# Tuning a minibinder against PilT

The target is the twitching motility protein PilT from the Terrabacteria group, possibly just one domain of it.

Target sequence: MWARHAATLALRVVPVVPAAVVAQAWRGGRRQARLARFLTGCNIDALDEHQARSAGELLARAGTTDVVDACVVEGALRRRDLVVSSDIDDLSQLAAAVNRRLEIARP

Starting minibinder: MSNKFAIVFRFPSMDGDTERSVTMAMPAEELERLLDEPSDDEDDESVARAFAARAFSAVLRFRRR

Structure prediction before any mutation:
């Protein structure tokens, strides 16, 4: 029952990938054919001006420079996401810079 | 730090409230390695479902009883 319930929910979910993440990962070569197909099955979430300015403010407050991490954290804070990551320090540092806590779990 | 790949999943709340969303972040090279693994499910939709199942499982562990 448990595994069937999780699989049922997974079937109904369309992955969303932030556009900044695509920009960081995509290079357009033949070696990325599977990534290309994966992305066609995703909704690509645009970065609008409000989100971009919020991400920049995270970087300024944290004193860091990774734009894509800031876009990811901005979105997670706005949506109140659980963040699943094996590398939690960078993402937590960004949230802490604006006095917020990310809910983070290990994969 | 390596480049991160992040995927957002939105799951229905078990209590009937607003959707719960999860950001799954991993090194981009790990994502590409997982996409390139040979498997009986060569379907890219199967890979997306596997990531969603991992994200949902993490939600359940995080809310431990």

Every structure and binding change here is a computed prediction, with no lab measurement behind it.

## 1. A6->M/L35->V/E42->S

Binder A6, on the first strand, sits against target V72. Binder L35, on the first helix, meets target R34, L35 and F38, while loop residue E42 has no steady partner. If you make these mutations, predicted binding goes down sharply.

M6 adds target P18 and V21, but V35 keeps only target R34. Crowding at 6 or lost hydrophobic cover at 35 could be responsible.

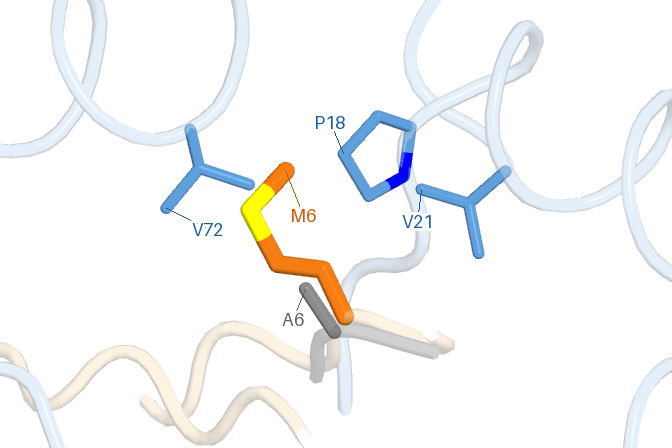
A6->M beside target P18, V21 and V72, with the old side chain gray, the new one orange and target residues blue. These views use one predicted model apiece and draw its polar contacts as dashes; the text follows the consensus of the predictions, so the two can differ.

## 2. N3->H/I7->E

Binder N3 touches target Q24, and I7 lies against target P15 and F38. With this pair, predicted affinity falls steeply.

The candidate has no reliable docked position, so its contacts can't be read. Burying a carboxylate in a nonpolar patch is a plausible cause, though H3 may contribute.

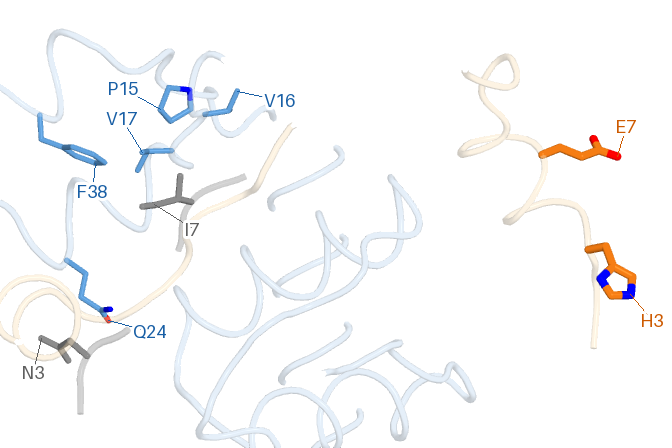
N3->H/I7->E laid onto the earlier pose, near target P15, V17, Q24 and F38.

## 3. M1->R/R49->E

Binder M1 rests on target D87, and R49, on the second helix, grazes target A10 and L11. Benchmarked against the working design, still the starting sequence, this candidate comes out level in predicted binding.

Neither new residue finds a steady partner, suggesting that both positions are peripheral. The mutations are dropped.

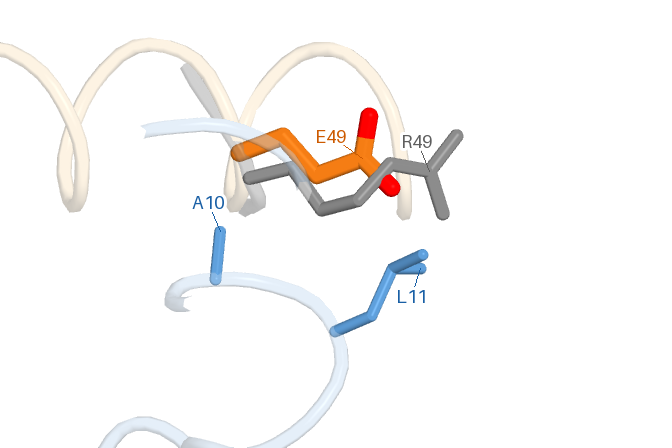
R49->E near target A10 and L11.

## 4. R20->E/A25->V

Both positions are on the binder's second strand. R20 brushes target L82 and E103, and A25 forms a backbone hydrogen bond with target V84. This candidate is expected to bind more strongly, and it becomes the working design.

V25 keeps that bond, while E20 has no steady contact. The contacts don't explain the gain, although valine's preference for strands might stabilize the pairing.

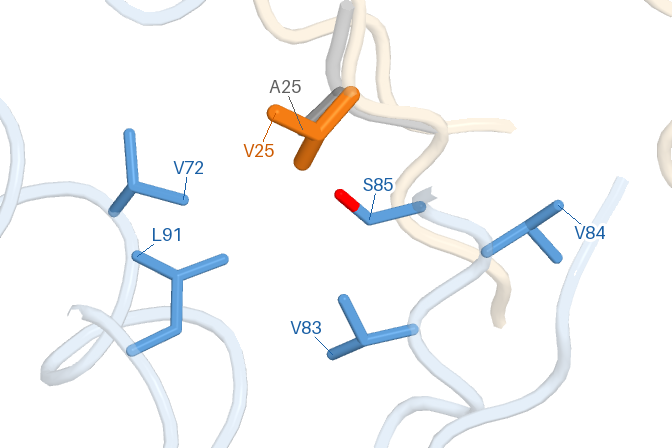
A25->V among target V72, V83, V84, S85 and L91.

## 5. F5->E

Binder F5 nestles among target V17, V21, A25, L35 and F38. Versus the working design, F5->E is predicted to bind worse.

E5 retains only target V21. This lone mutation suggests that the hydrophobic pocket needs a large nonpolar occupant, and that a new salt bridge from binder K4 to target D87 can't compensate.

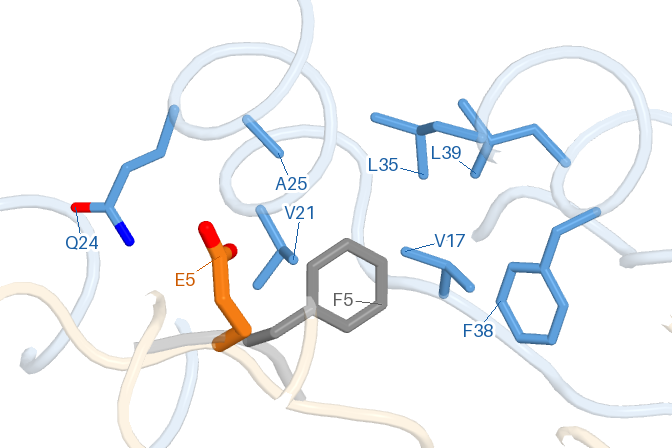
F5->E surrounded by target V17, V21, A25, L35 and F38.

## 6. K4->I

Binder K4 forms salt bridges with target D69 and D90, touches target L91, and hydrogen-bonds through its backbone to target Q24. In the prediction, K4->I is as good a binder as the working design.

I4 keeps the backbone bond and leans on target D69 and V72. Nonpolar contact may offset the lost bridges, or they may be worth little. K4 stays.

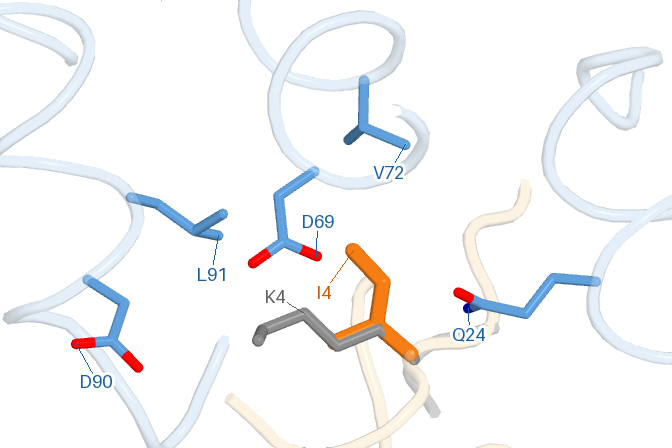
K4->I near target Q24, D69, V72, D90 and L91.

## 7. R10->K/V22->I/L35->T

Binder R10 sits near the like charge of target R79, and V22 skims target D81, L82 and V84. Binder L35 covers target R34, L35 and F38. If you make all three mutations, computed binding goes down.

K10 gains a salt bridge to target D45 and a backbone bond to target V14, and I22 remains marginal. T35 keeps only target L35. A shorter side chain again uncovers target F38, a likely cost, though not an isolated one.

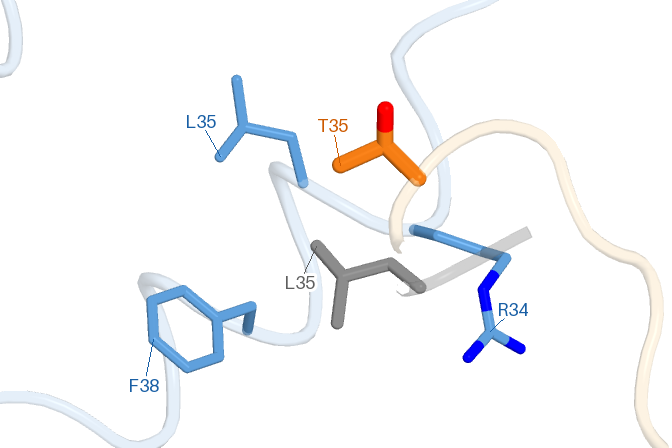
L35->T facing target R34, L35 and F38.

## 8. F56->Y/R63->F

On the binder's second helix, F56 contacts target A6 and L9, and R63 forms a salt bridge with target E103. With these mutations, modelled affinity falls.

Y56 keeps the same neighbors, while F63 has no steady partner. The loss could come from the broken bridge or from putting a hydroxyl against a nonpolar surface.

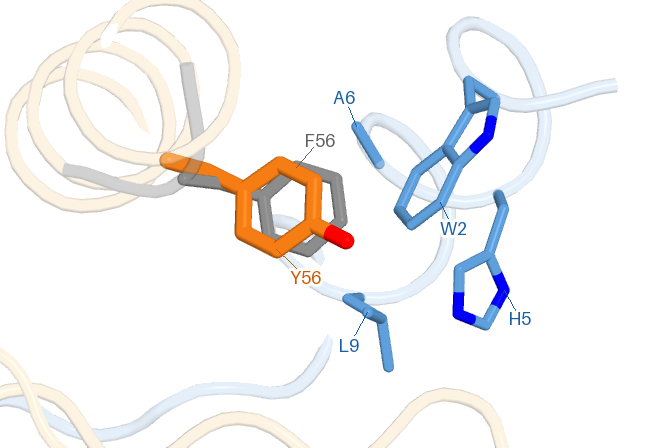
F56->Y beside target W2, H5, A6 and L9.

## 9. L31->F/L60->R/R64->A

Binder L31 only just reaches target L35 and F38, L60 grazes target W2, and R64 has no steady contact. Benchmarked against the working design, this candidate ranks higher for predicted binding, so all three mutations carry forward.

F31 now sits firmly against target L35 and F38, R60 lies along target W2 and A3, and A64 stays clear. Longer reach probably fills gaps at both patches, but the credit can't be divided.

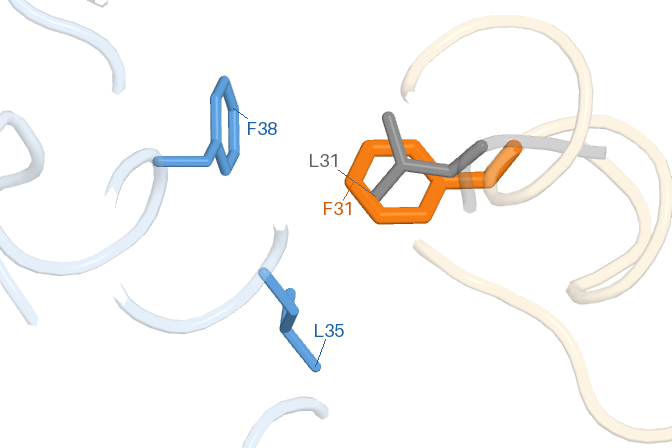
L31->F next to target L35 and F38.

## 10. N3->Y/F62->Y

Binder N3 meets target Q24, and F62 rests on target L82, E103 and A105. This candidate should show predicted binding on par with the working design.

Y3 adds target A25, and Y62 keeps the same partners. Both sites seem to have room for tyrosine without rewarding it, and neither mutation is kept.

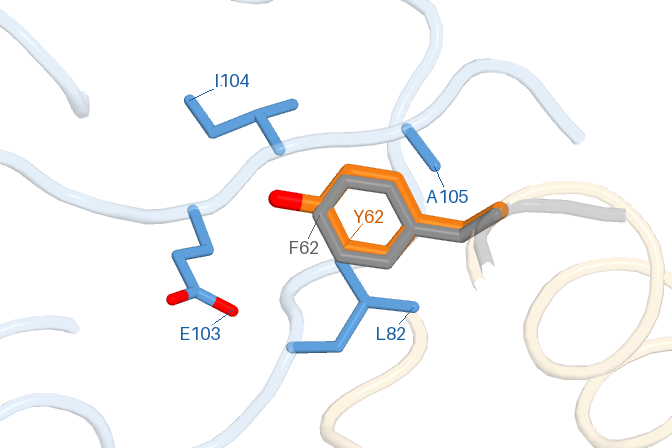
F62->Y with target L82, E103, I104 and A105.

## 11. F62->R

Here binder F62, against target L82, E103 and A105, changes alone. Versus the working design, F62->R binds equally well in the model.

R62 still touches target L82, and gains a salt bridge to target E103 and a hydrogen bond to the backbone of target I104. These polar contacts may replace what the ring provided. F62 stays.

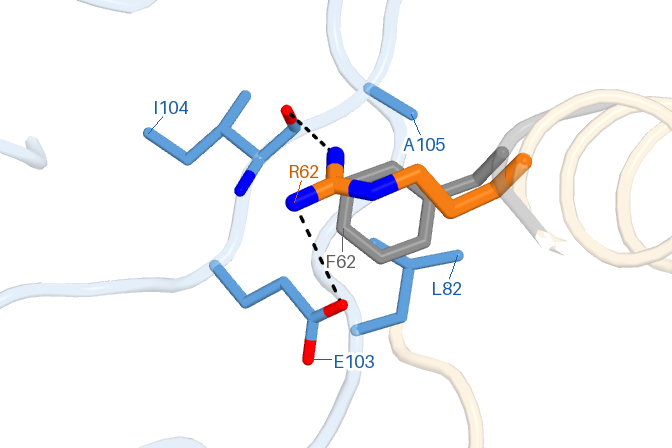
F62->R alongside target L82, E103, I104 and A105.

## 12. D44->P

Binder D44, near the start of the second helix, touches target R37. D44->P is predicted to be a better binder, and it becomes the working design.

P44 still touches target R37. Elsewhere, binder K4 gains a salt bridge to target D87, and binder I7 reaches target V17. Proline often suits a helix's first turn, so it may help by stiffening the binder.

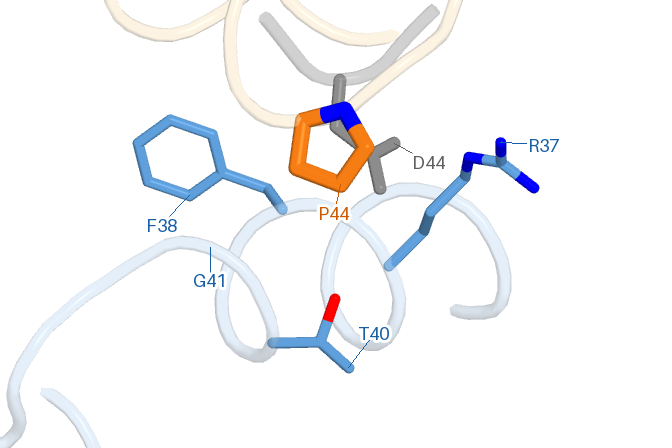
D44->P near target R37, F38, T40 and G41.

## 13. S21->R/A48->R/R49->E

Binder S21 hydrogen-bonds to target R79 and D81, A48 touches target P15, and R49 now lies against target A10 and L11. If you make these mutations, predicted binding stays put.

R21 gives up those bonds but gains a backbone bond to target L82. R48 extends to target F38, G41 and the backbone of R37, while E49 keeps only target L11. Gains and losses may cancel, and nothing carries forward.

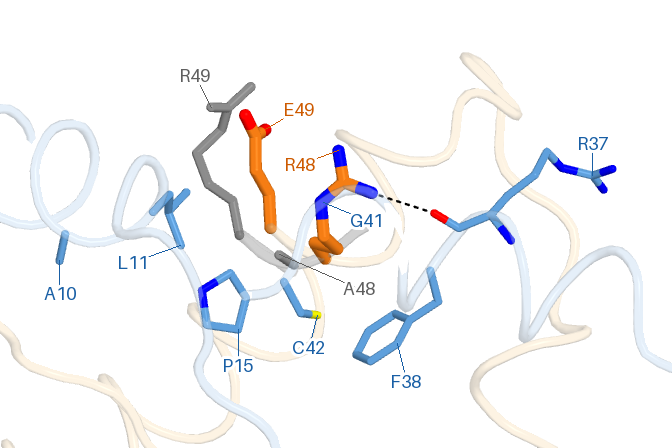
A48->R/R49->E near target A10, L11, P15, R37, F38 and G41.

## 14. F5->S/F62->A

Binder F5 fills the pocket around target V17, V21 and F38, and F62 covers target L82, I104 and A105. With both rings removed, predicted affinity falls.

S5 hardly reaches target V21 and Q24, and A62 keeps only target L82. Emptying the pocket probably hurts, as with F5->E, but A62's share is unknown.

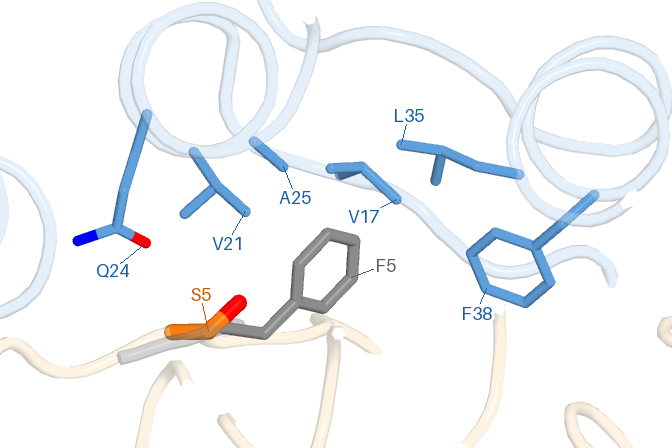
F5->S amid target V17, V21, A25, L35 and F38.

## 15. M1->H

Binder M1 has no steady contact in the working design. Benchmarked against it, M1->H ranks equally for computed binding.

H1 merely brushes target D90. As with arginine earlier, the terminus appears to contribute little, and M1 stays.

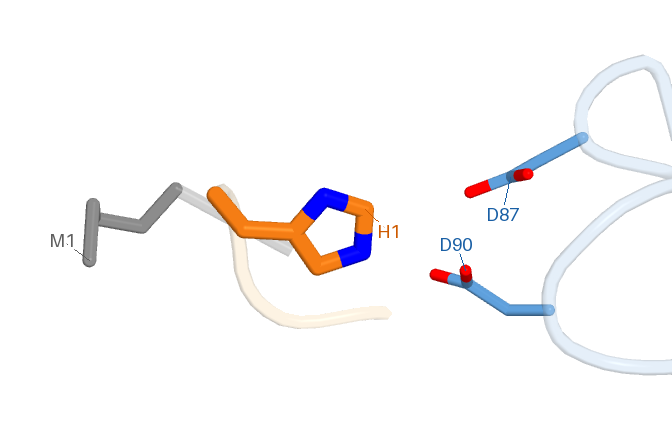
M1->H near target D87 and D90.

## 16. V25->N/L35->F/R61->N

Binder V25 pairs with the backbone of target V84 and now touches target L91. Binder L35 covers target R34, L35 and F38, and R61 hydrogen-bonds to the backbone of target P107. This candidate is expected to bind much more weakly than the working design.

N25 keeps the pairing but swaps target L91 for a hydrogen bond to target S85. F35 loses target L35, and N61 loses its bond. Any of these could matter, including asparagine's poor fit in strands.

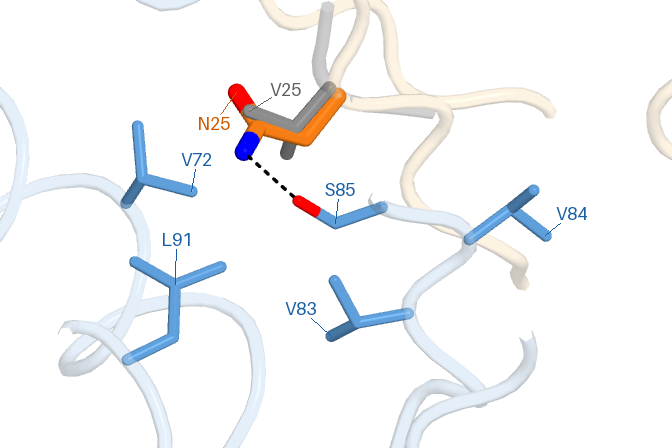
V25->N among target V72, V83, V84, S85 and L91.

## 17. A28->L/E32->L

Neither A28 nor E32, on the binder's first helix, has a steady target contact. Versus the working design, this pair is predicted to bind about equally well.

L28 reaches target Q24 and A25, and L32 grazes target L35. Meanwhile, binder K4, F5 and I7 each lose a contact, which may offset the additions. Neither mutation is kept.

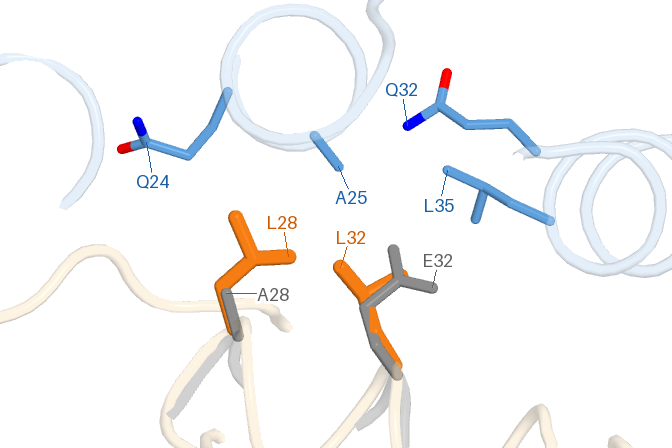
A28->L/E32->L near target Q24, A25, Q32 and L35.

## The resulting design and what the target wants

The best design is candidate 12, carrying R20->E/A25->V/L31->F/D44->P/L60->R/R64->A. Its modelled interface is confident, and its predicted binding is far better than the starting design's.

Final sequence: MSNKFAIVFRFPSMDGDTEESVTMVMPAEEFERLLDEPSDDEDPESVARAFAARAFSAVRRFRAR

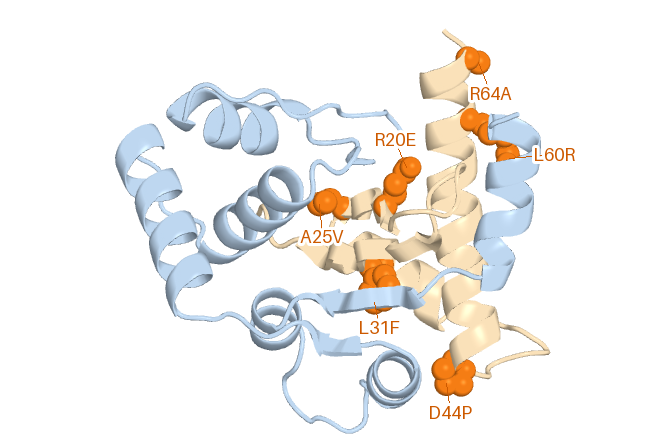
The final complex, with the target pale blue, the binder pale orange and side chains that differ from the start as orange spheres.

The predictions favor two binder strands paired with the target's backbone: V8 and R10 with target V16 and V14, and T23 and V25 with target L82 and V84. They also favor hydrophobic cover around target F38, supplied by binder F5, I7, F31 and L35. Of these side chains, F5 has the most direct support.

On the binder's second helix, proline is favored at 44. The favored design also has F56 against target L9 and R60 along target W2, though neither was tested alone. Binder positions 1, 4 and 49 look permissive, and 62 accepts a ring or arginine.

The predictions argue against small or charged replacements at binder position 5. More tentatively, since these came in combinations, they disfavor glutamate at 7, asparagine at 25 and replacing leucine at 35. Extra contacts at the rim do not reliably improve predicted binding, so preserve the strand pairing and hydrophobic center first.